Case study: an antibody Fv on the helix-and-loop face of a YCII-related domain-containing protein

The surface covered by this binder was a mixed one. A greasy patch, formed by helices and neighboring strands, lay beside loops rich in proline, arginine and aspartate. The target was a YCII-related domain-containing protein from an Actinomycetes bacterium, and the binder was an antibody Fv, a paired heavy-chain and light-chain variable domain. Every structure and every outcome described here was computed, not measured in a laboratory.

Target sequence: MNRTLDEGEAAATMPRFACFLRPPTSDPRPVSAEVLAAHTAYLHQLLADGRLVAAGLLDDPREGLMVFDAVDLEHARAIAAADPAVADGGRQAIVRQWNVEIERSRETTSPT
Starting design: VH: EVQLVESGGGLVKPGGSLRLSCAASGYTDDFFNIHWVRQAPGKGLEWIGYITMSNGSTHYNEKFKTRFTISVDKAKNSAYLQMNSLRAEDTAVYYCTRSLGWRLIFDYWGQGTLVTVSS VL: DIQMTQSPSSLSASVGDRVTITCRASEDIYGYLAWYQQKPGKVPKLLIYDADTLQTGVPSRFSGTGSGTDYTLTISSLQPEDVATYFCQQNYGFPLTFGQGTKLEIK

Binder residues are numbered sequentially along each chain, not by an antibody scheme. In the starting model, the heavy chain covered the greasy patch. Its Phe31 (CDR-H1) lay against target Thr40 and His44, while Trp102, Arg103 and Leu104 (CDR-H3) reached target His39, Leu43, Leu57, Ala33, Leu36 and Pro61. The light chain covered the loops. Its Tyr32 (CDR-L1) and Tyr92 (CDR-L3) engaged target Arg62, and its Phe94 (CDR-L3) rested on target Asp59 and Pro61. Each candidate below was built on the current lead, which at first was this starting design.

1. The first candidate combined heavy-chain Asp29Gln + light-chain Asp50Ile + light-chain Phe94Trp. It came out behind in the prediction, so the starting design remained the current lead. Heavy-chain Asp29 in CDR-H1 had only grazed target His44, and Gln29 lost even that. In CDR-L2, Ile50 still packed against target Pro30, as Asp50 had. Trp94 kept Phe94's contacts with target Asp59 and Pro61, and added Asp60 and a side-chain hydrogen bond to the backbone of Asp59. The contacts do not explain why these gains failed to help.

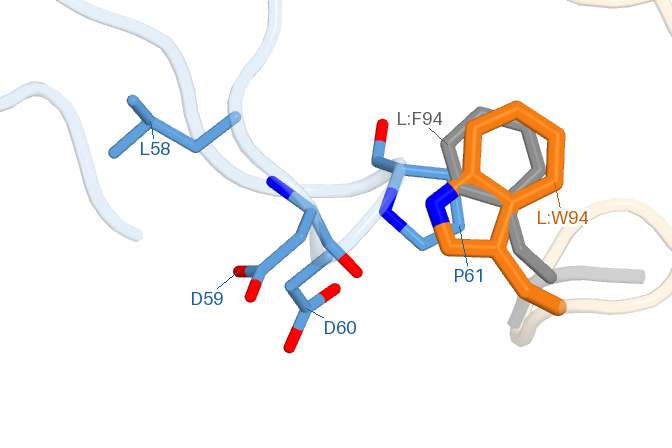
Light-chain Phe94Trp beside target Leu58, Asp59, Asp60 and Pro61, with the old side chain gray, the new one orange and the target residues blue. Throughout, dashed lines are the polar contacts of just the one model drawn; the description keeps to bonds found in a majority of the models.

2. The next candidate carried heavy-chain Phe31Lys + heavy-chain Leu104Arg + light-chain Phe94Met. It was strongly disfavored by the calculation, and the lead did not change. Phe31 had packed on target Thr40 and His44, Leu104 on target Leu57 and Pro61, and Phe94 on target Asp59 and Pro61. The model found no reliable placement for the altered complex, so its new contacts cannot be read. A likely reason is that two positive charges replaced greasy side chains on a largely apolar part of the interface.

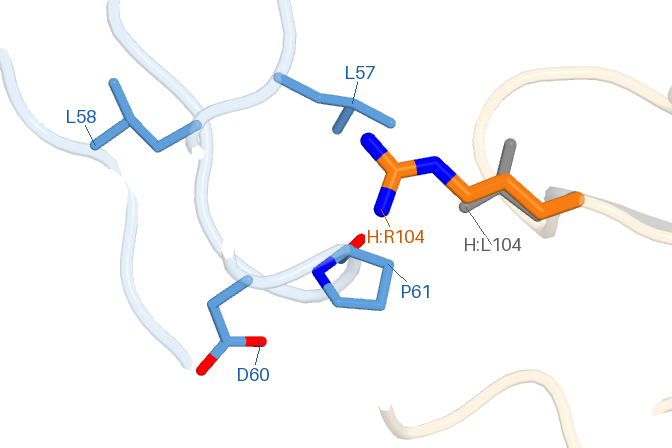
Heavy-chain Leu104Arg, laid onto the earlier design's pose, near target Leu57, Leu58, Asp60 and Pro61.

3. Heavy-chain Trp102Met + light-chain Gly93Ser + light-chain Phe94Ser were then tried together. This candidate fell far behind in the prediction, and the lead stood. Trp102 had filled the space against target His39, Leu43 and Leu57, Phe94 had covered Asp59 and Pro61, and Gly93 had only grazed Pro61. No trustworthy arrangement was predicted for the new side chains. Removing two broad aromatic surfaces at once probably cost too much packing, though the separate effects cannot be told apart.

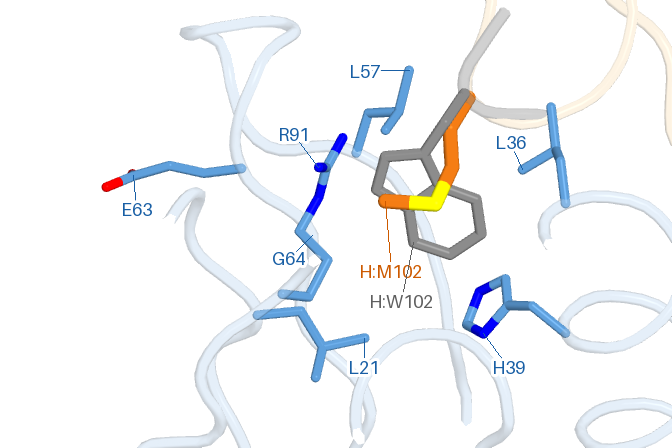
Heavy-chain Trp102Met near target Leu21, Leu36, His39, Leu57, Glu63, Gly64 and Arg91.

4. This candidate joined light-chain Tyr32Asn + light-chain Asp50Ser + light-chain Tyr92Lys. The calculation disfavored it by a wide margin, and it was set aside. The side chain of Tyr32 had hydrogen-bonded to Arg91 and to the backbone of Pro28 on the target, while packing on Arg29, Pro30 and Arg62. Tyr92 had bonded to target Arg62 through both backbone and side chain, and Asp50 had packed on Pro30. The pose of the variant was too uncertain to interpret, but Lys92 would plausibly have been repelled by the like-charged Arg62.

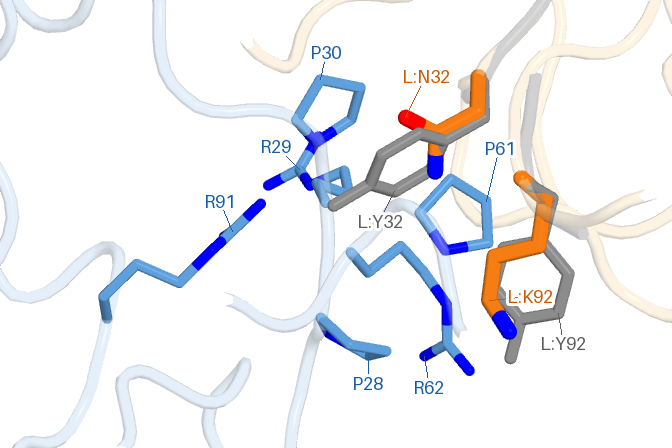
Light-chain Tyr32Asn and Tyr92Lys, laid onto the earlier design's pose, near target Pro28, Arg29, Pro30, Pro61, Arg62 and Arg91.

5. Heavy-chain Arg103Gln + light-chain Gly31Asp + light-chain Asn91Tyr came next. The candidate was favored by the calculation and became the current lead, so all three mutations were carried forward. Gln103 kept the contact with target Leu36 but gave up Ala33. In CDR-L1, Asp31 packed on target Arg29 and Pro30, where Gly31 had merely brushed Pro30. Tyr91, like Asn91, only grazed Pro61, and the side-chain hydrogen bond from light-chain Tyr92 to Arg62 disappeared. The opposite charges of Asp31 and Arg29 may have contributed, but no single mutation can be credited.

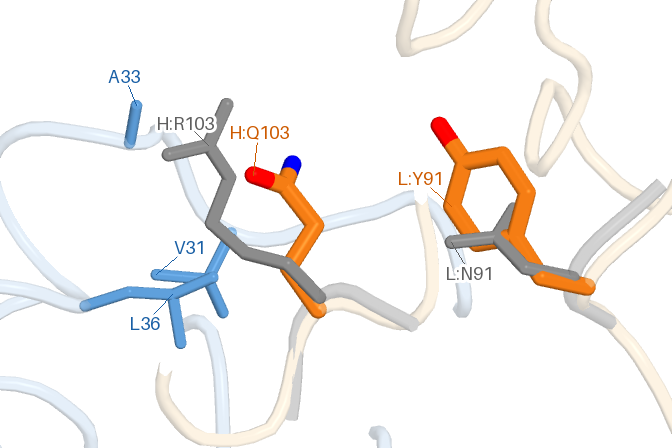
Heavy-chain Arg103Gln and light-chain Asn91Tyr, with target Val31, Ala33 and Leu36.

6. The following candidate contained heavy-chain Phe31Tyr + light-chain Tyr92His + light-chain Gly93Ser. It came out ahead in the prediction and replaced the lead, taking these three mutations with it. Tyr31 stayed packed on target His44, as Phe31 had been. His92 preserved the backbone hydrogen bond and packing to target Arg62 and added a side-chain hydrogen bond. Ser93 still only skimmed Pro61, and heavy-chain Leu104 lost its contact with that proline. The polar ring of His92 perhaps suited Arg62, although the three changes were not separated.

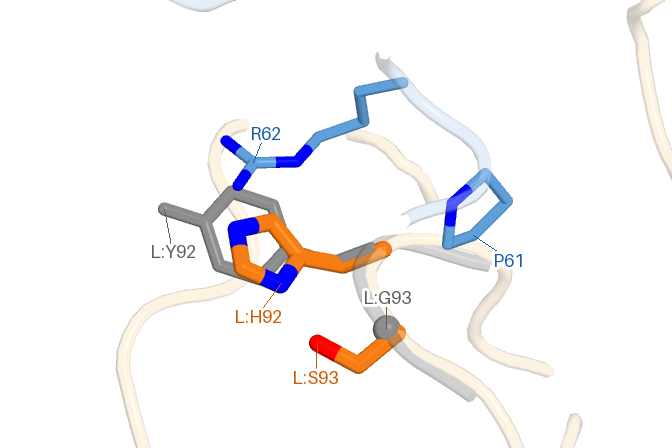
Light-chain Tyr92His and Gly93Ser beside target Pro61 and Arg62.

7. Light-chain Tyr30Asn + light-chain Tyr49Leu + light-chain Tyr91Gln formed the next candidate. It was heavily disfavored by the calculation, leaving the lead in place. Tyr30 in CDR-L1 had packed on target Pro28, framework residue Tyr49 on target Ala33, and Tyr91 had lightly touched Pro61. Afterward, the model could not settle on a dependable complex. The loss of three aromatic rings from the light chain is a reasonable, if unproven, explanation.

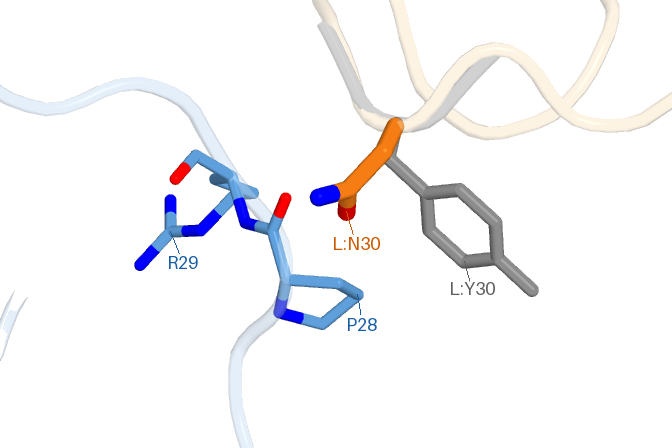
Light-chain Tyr30Asn, laid onto the earlier design's pose, near target Pro28 and Arg29.

8. One candidate paired heavy-chain Tyr31Gln + heavy-chain Leu104Phe with light-chain Asp31Trp. It came out far behind in the prediction and was dropped. Gln31 scarcely met target His44, on which Tyr31 had packed. Phe104 held Leu57 and regained Pro61, while light-chain Trp31 still covered Arg29 and Pro30 but lost the salt bridge that Asp31 had made with Arg29. Heavy-chain Trp102 also lost contact with Gly56. The missing charge pair probably mattered, and the extra contact from Phe104 did not rescue the combination.

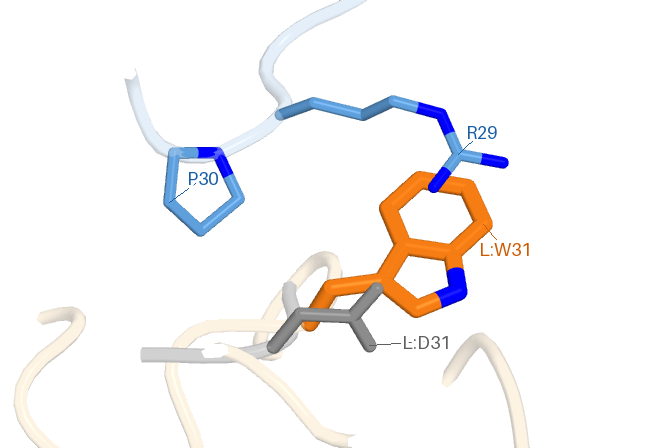
Light-chain Asp31Trp beside target Arg29 and Pro30.

9. Heavy-chain Tyr31Trp + light-chain Tyr30Asn + light-chain Ser93Asn were combined on the same lead. The prediction placed this candidate far behind, and none of its mutations was kept. Heavy-chain Tyr31 had packed on target His44, light-chain Tyr30 on Pro28, and Ser93 had just reached Pro61. No firm pose emerged for the replacements. Asn30 offered less surface for Pro28 than tyrosine, which may be part of the reason; whether Trp31 was harmful by itself remains open.

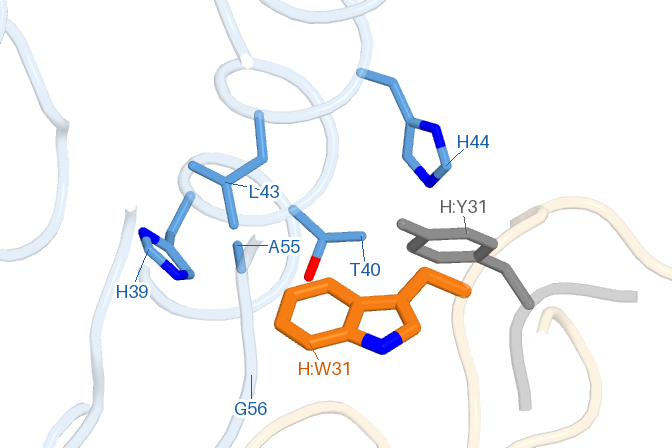
Heavy-chain Tyr31Trp near target His39, Thr40, Leu43, His44, Ala55 and Gly56.

10. A further candidate held light-chain Tyr32Trp + light-chain Asp50Trp + light-chain His92Asp. By a large margin it was disfavored by the calculation, and the lead survived. Tyr32 had been hydrogen-bonded through its side chain to target Arg91 and to the backbones of Pro28 and Arg29. Asp50 had packed on Pro30, and His92 had bonded to Arg62. The replacement interface was not predicted with confidence. Two bulky tryptophans may have been too large for this region, and the acidic Asp92 facing Arg62 was not enough to compensate.

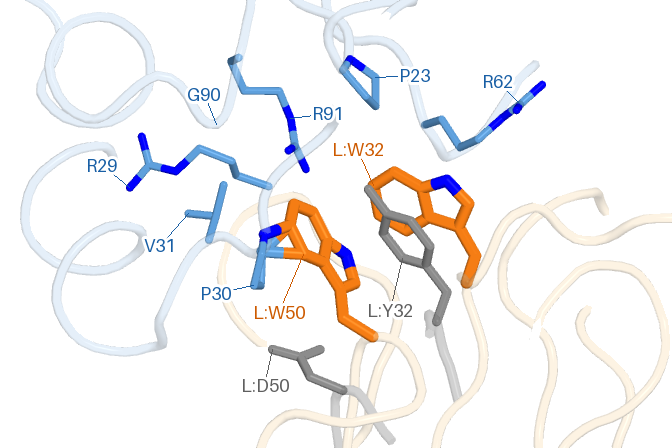
Light-chain Tyr32Trp and Asp50Trp near target Pro23, Arg29, Pro30, Val31, Arg62, Gly90 and Arg91.

11. Light-chain Tyr32Ile + light-chain Tyr91Leu + light-chain Phe94Ile made up the next attempt. It trailed the lead badly in the prediction and was not adopted. Tyr32 had supplied hydrogen bonds and packing across target Pro28, Arg29, Pro30, Arg62 and Arg91. Phe94 had covered Asp59 and Pro61, and Tyr91 had grazed Pro61. The model gave no dependable view of the new contacts. Ile32 could not form side-chain hydrogen bonds, a probable part of the loss.

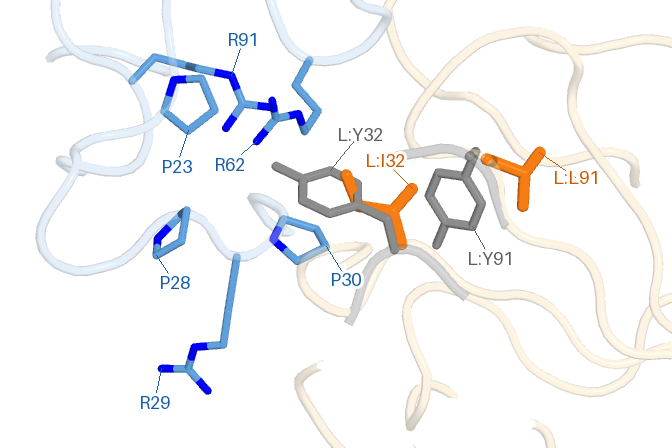
Light-chain Tyr32Ile and Tyr91Leu, laid onto the earlier design's pose, near target Pro23, Pro28, Arg29, Pro30, Arg62 and Arg91.

12. This candidate brought together heavy-chain Phe32Tyr + heavy-chain His59Arg + light-chain Gln55Glu. It was favored by the calculation, became the current lead and passed on all three mutations. His59 in CDR-H2 had no steady target contact in the previous lead. Arg59 packed on target Asp59 and hydrogen-bonded through its side chain to the backbone of Leu58. Neither Tyr32 nor Glu55 made a lasting contact, nor had their predecessors. The attraction between Arg59 and the oppositely charged Asp59 is the likeliest contribution visible in the model.

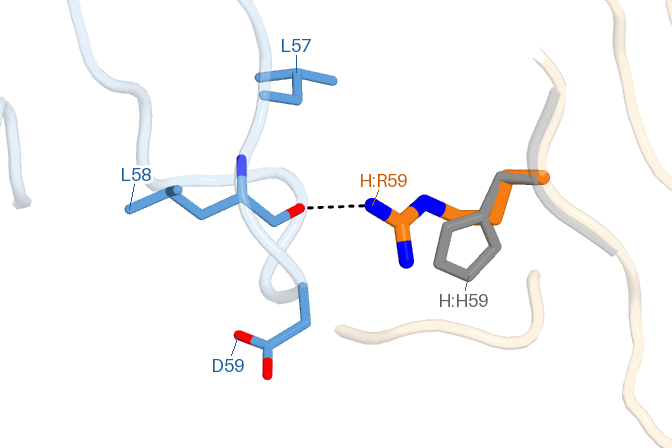
Heavy-chain His59Arg beside target Leu57, Leu58 and Asp59.

13. Heavy-chain Leu104Pro + light-chain Tyr32Met + light-chain Tyr91Arg were tested next. The candidate was far behind in the prediction, so the lead held. Leu104 had packed on target Leu57, Tyr32 had bonded to Pro28, Arg29 and Arg91, and Tyr91 had touched Pro61 lightly. What replaced these contacts could not be modelled reliably. Met32 could not replace tyrosine's hydroxyl group, which may explain some of the loss.

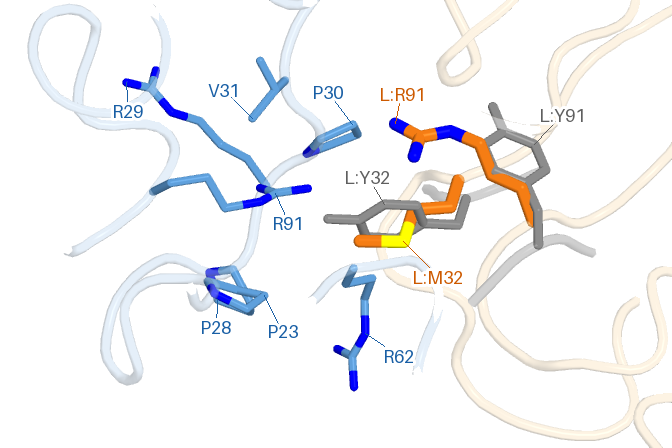
Light-chain Tyr32Met and Tyr91Arg near target Pro23, Pro28, Arg29, Pro30, Val31, Arg62 and Arg91.

14. Heavy-chain Arg59Ala + light-chain Tyr30His + light-chain Ser93Asn followed. Again the calculation disfavored the candidate strongly, and the lead was retained. Ala59 lost both the hydrogen bond to the Leu58 backbone and the packing on target Asp59. His30 still packed on Pro28, and Asn93 still grazed Pro61. Elsewhere, heavy-chain Tyr31 lost Thr40 and Trp102 lost Ala55. The small, uncharged Ala59 probably accounted for some of the damage, but not demonstrably all of it.

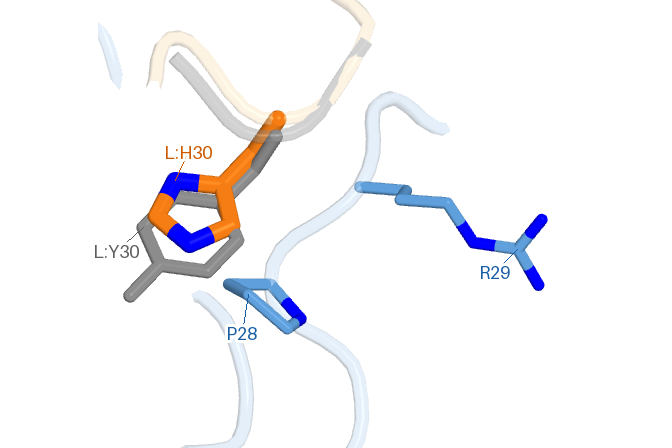
Light-chain Tyr30His beside target Pro28 and Arg29.

15. Another candidate carried light-chain Tyr30Met + light-chain Asp50Lys + light-chain His92Lys. It too fell far behind in the prediction and was rejected. Met30 left Pro28 and only skimmed target Arg62. Lys50 kept Pro30 and gained a side-chain hydrogen bond to the Pro28 backbone, while Lys92 lost His92's hydrogen bonds to Arg62. New contacts by heavy-chain Gln103 and Leu104 and light-chain Tyr49 were offset by light-chain Asp31 losing Arg29 and Pro30, and by Tyr32 losing its bond to Pro28. Repulsion between Lys92 and Arg62 was a plausible cause.

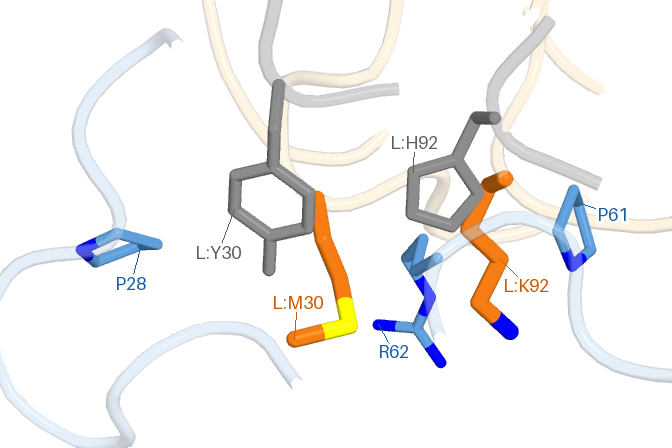
Light-chain His92Lys and Tyr30Met near target Pro28, Pro61 and Arg62.

16. The last candidate united heavy-chain Arg59His + light-chain His92Tyr + light-chain Phe94Asn. It was disfavored by the calculation, again by a large margin, and the lead was unchanged. His59 merely grazed Leu57 in place of Arg59's contacts with Leu58 and Asp59. Tyr92 kept the backbone hydrogen bond and packing to Arg62 but lost the side-chain bond. Asn94 gained a side-chain hydrogen bond to the Asp59 backbone and held Pro61, yet gave up packing on Asp59 and Asp60. Asparagine's smaller, non-aromatic side chain may have contributed.

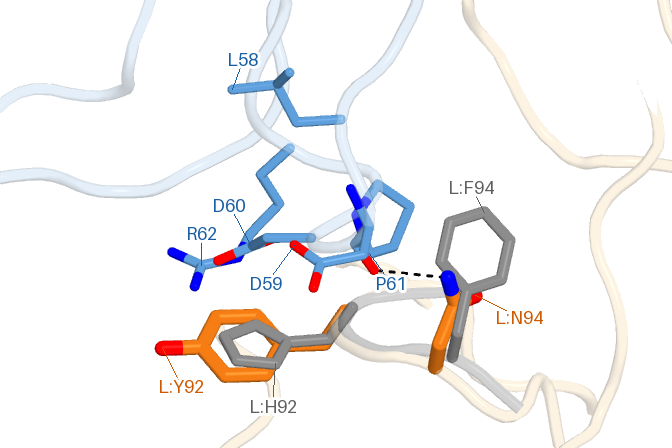
Light-chain His92Tyr and Phe94Asn near target Leu58, Asp59, Asp60, Pro61 and Arg62.

The best design overall was the lead established by the twelfth candidate. It came out far ahead of the starting design in the prediction, with a confidently modelled interface. It carried heavy-chain Phe31Tyr + Phe32Tyr + His59Arg + Arg103Gln and light-chain Gly31Asp + Gln55Glu + Asn91Tyr + Tyr92His + Gly93Ser.

Final design: VH: EVQLVESGGGLVKPGGSLRLSCAASGYTDDYYNIHWVRQAPGKGLEWIGYITMSNGSTRYNEKFKTRFTISVDKAKNSAYLQMNSLRAEDTAVYYCTRSLGWQLIFDYWGQGTLVTVSS VL: DIQMTQSPSSLSASVGDRVTITCRASEDIYDYLAWYQQKPGKVPKLLIYDADTLETGVPSRFSGTGSGTDYTLTISSLQPEDVATYFCQQYHSFPLTFGQGTKLEIK

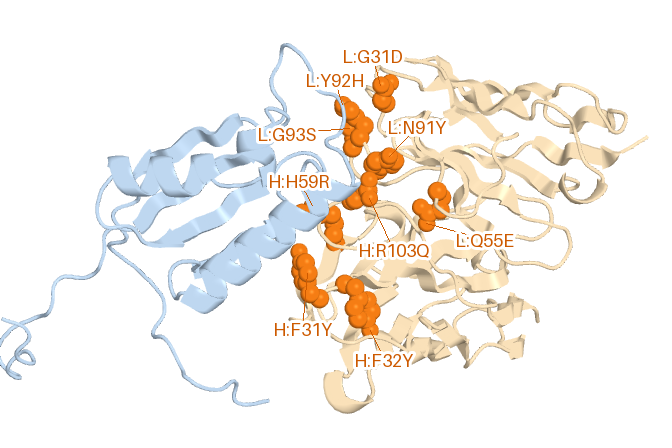
The whole final complex, with the target pale blue, the binder pale orange and the side chains that differ from the start shown as orange spheres.

What this target wants from a binder, as far as the predictions show, is greasy and aromatic packing on the heavy-chain side and polar, charge-matched contacts around the loops. They favor Trp102 and Leu104 of the heavy chain against the patch around target Leu57, and Tyr or Phe at heavy-chain 31 near His44. Arg at heavy-chain 59 suits target Asp59; both Ala and a return to His appeared in strongly disfavored candidates.

On the light chain, the predictions favor Tyr32 for its combined packing and hydrogen bonding, Tyr30 against Pro28, Asp31 near Arg29, His92 at Arg62 and Phe94 over Asp59 and Pro61. They advise against Lys at light-chain 92, and against trading Tyr32 or Phe94 for smaller or non-aromatic side chains. Even larger Trp at either position did not help. Because mutations were always tested in groups, these are preferences for combinations, not proven effects of single residues.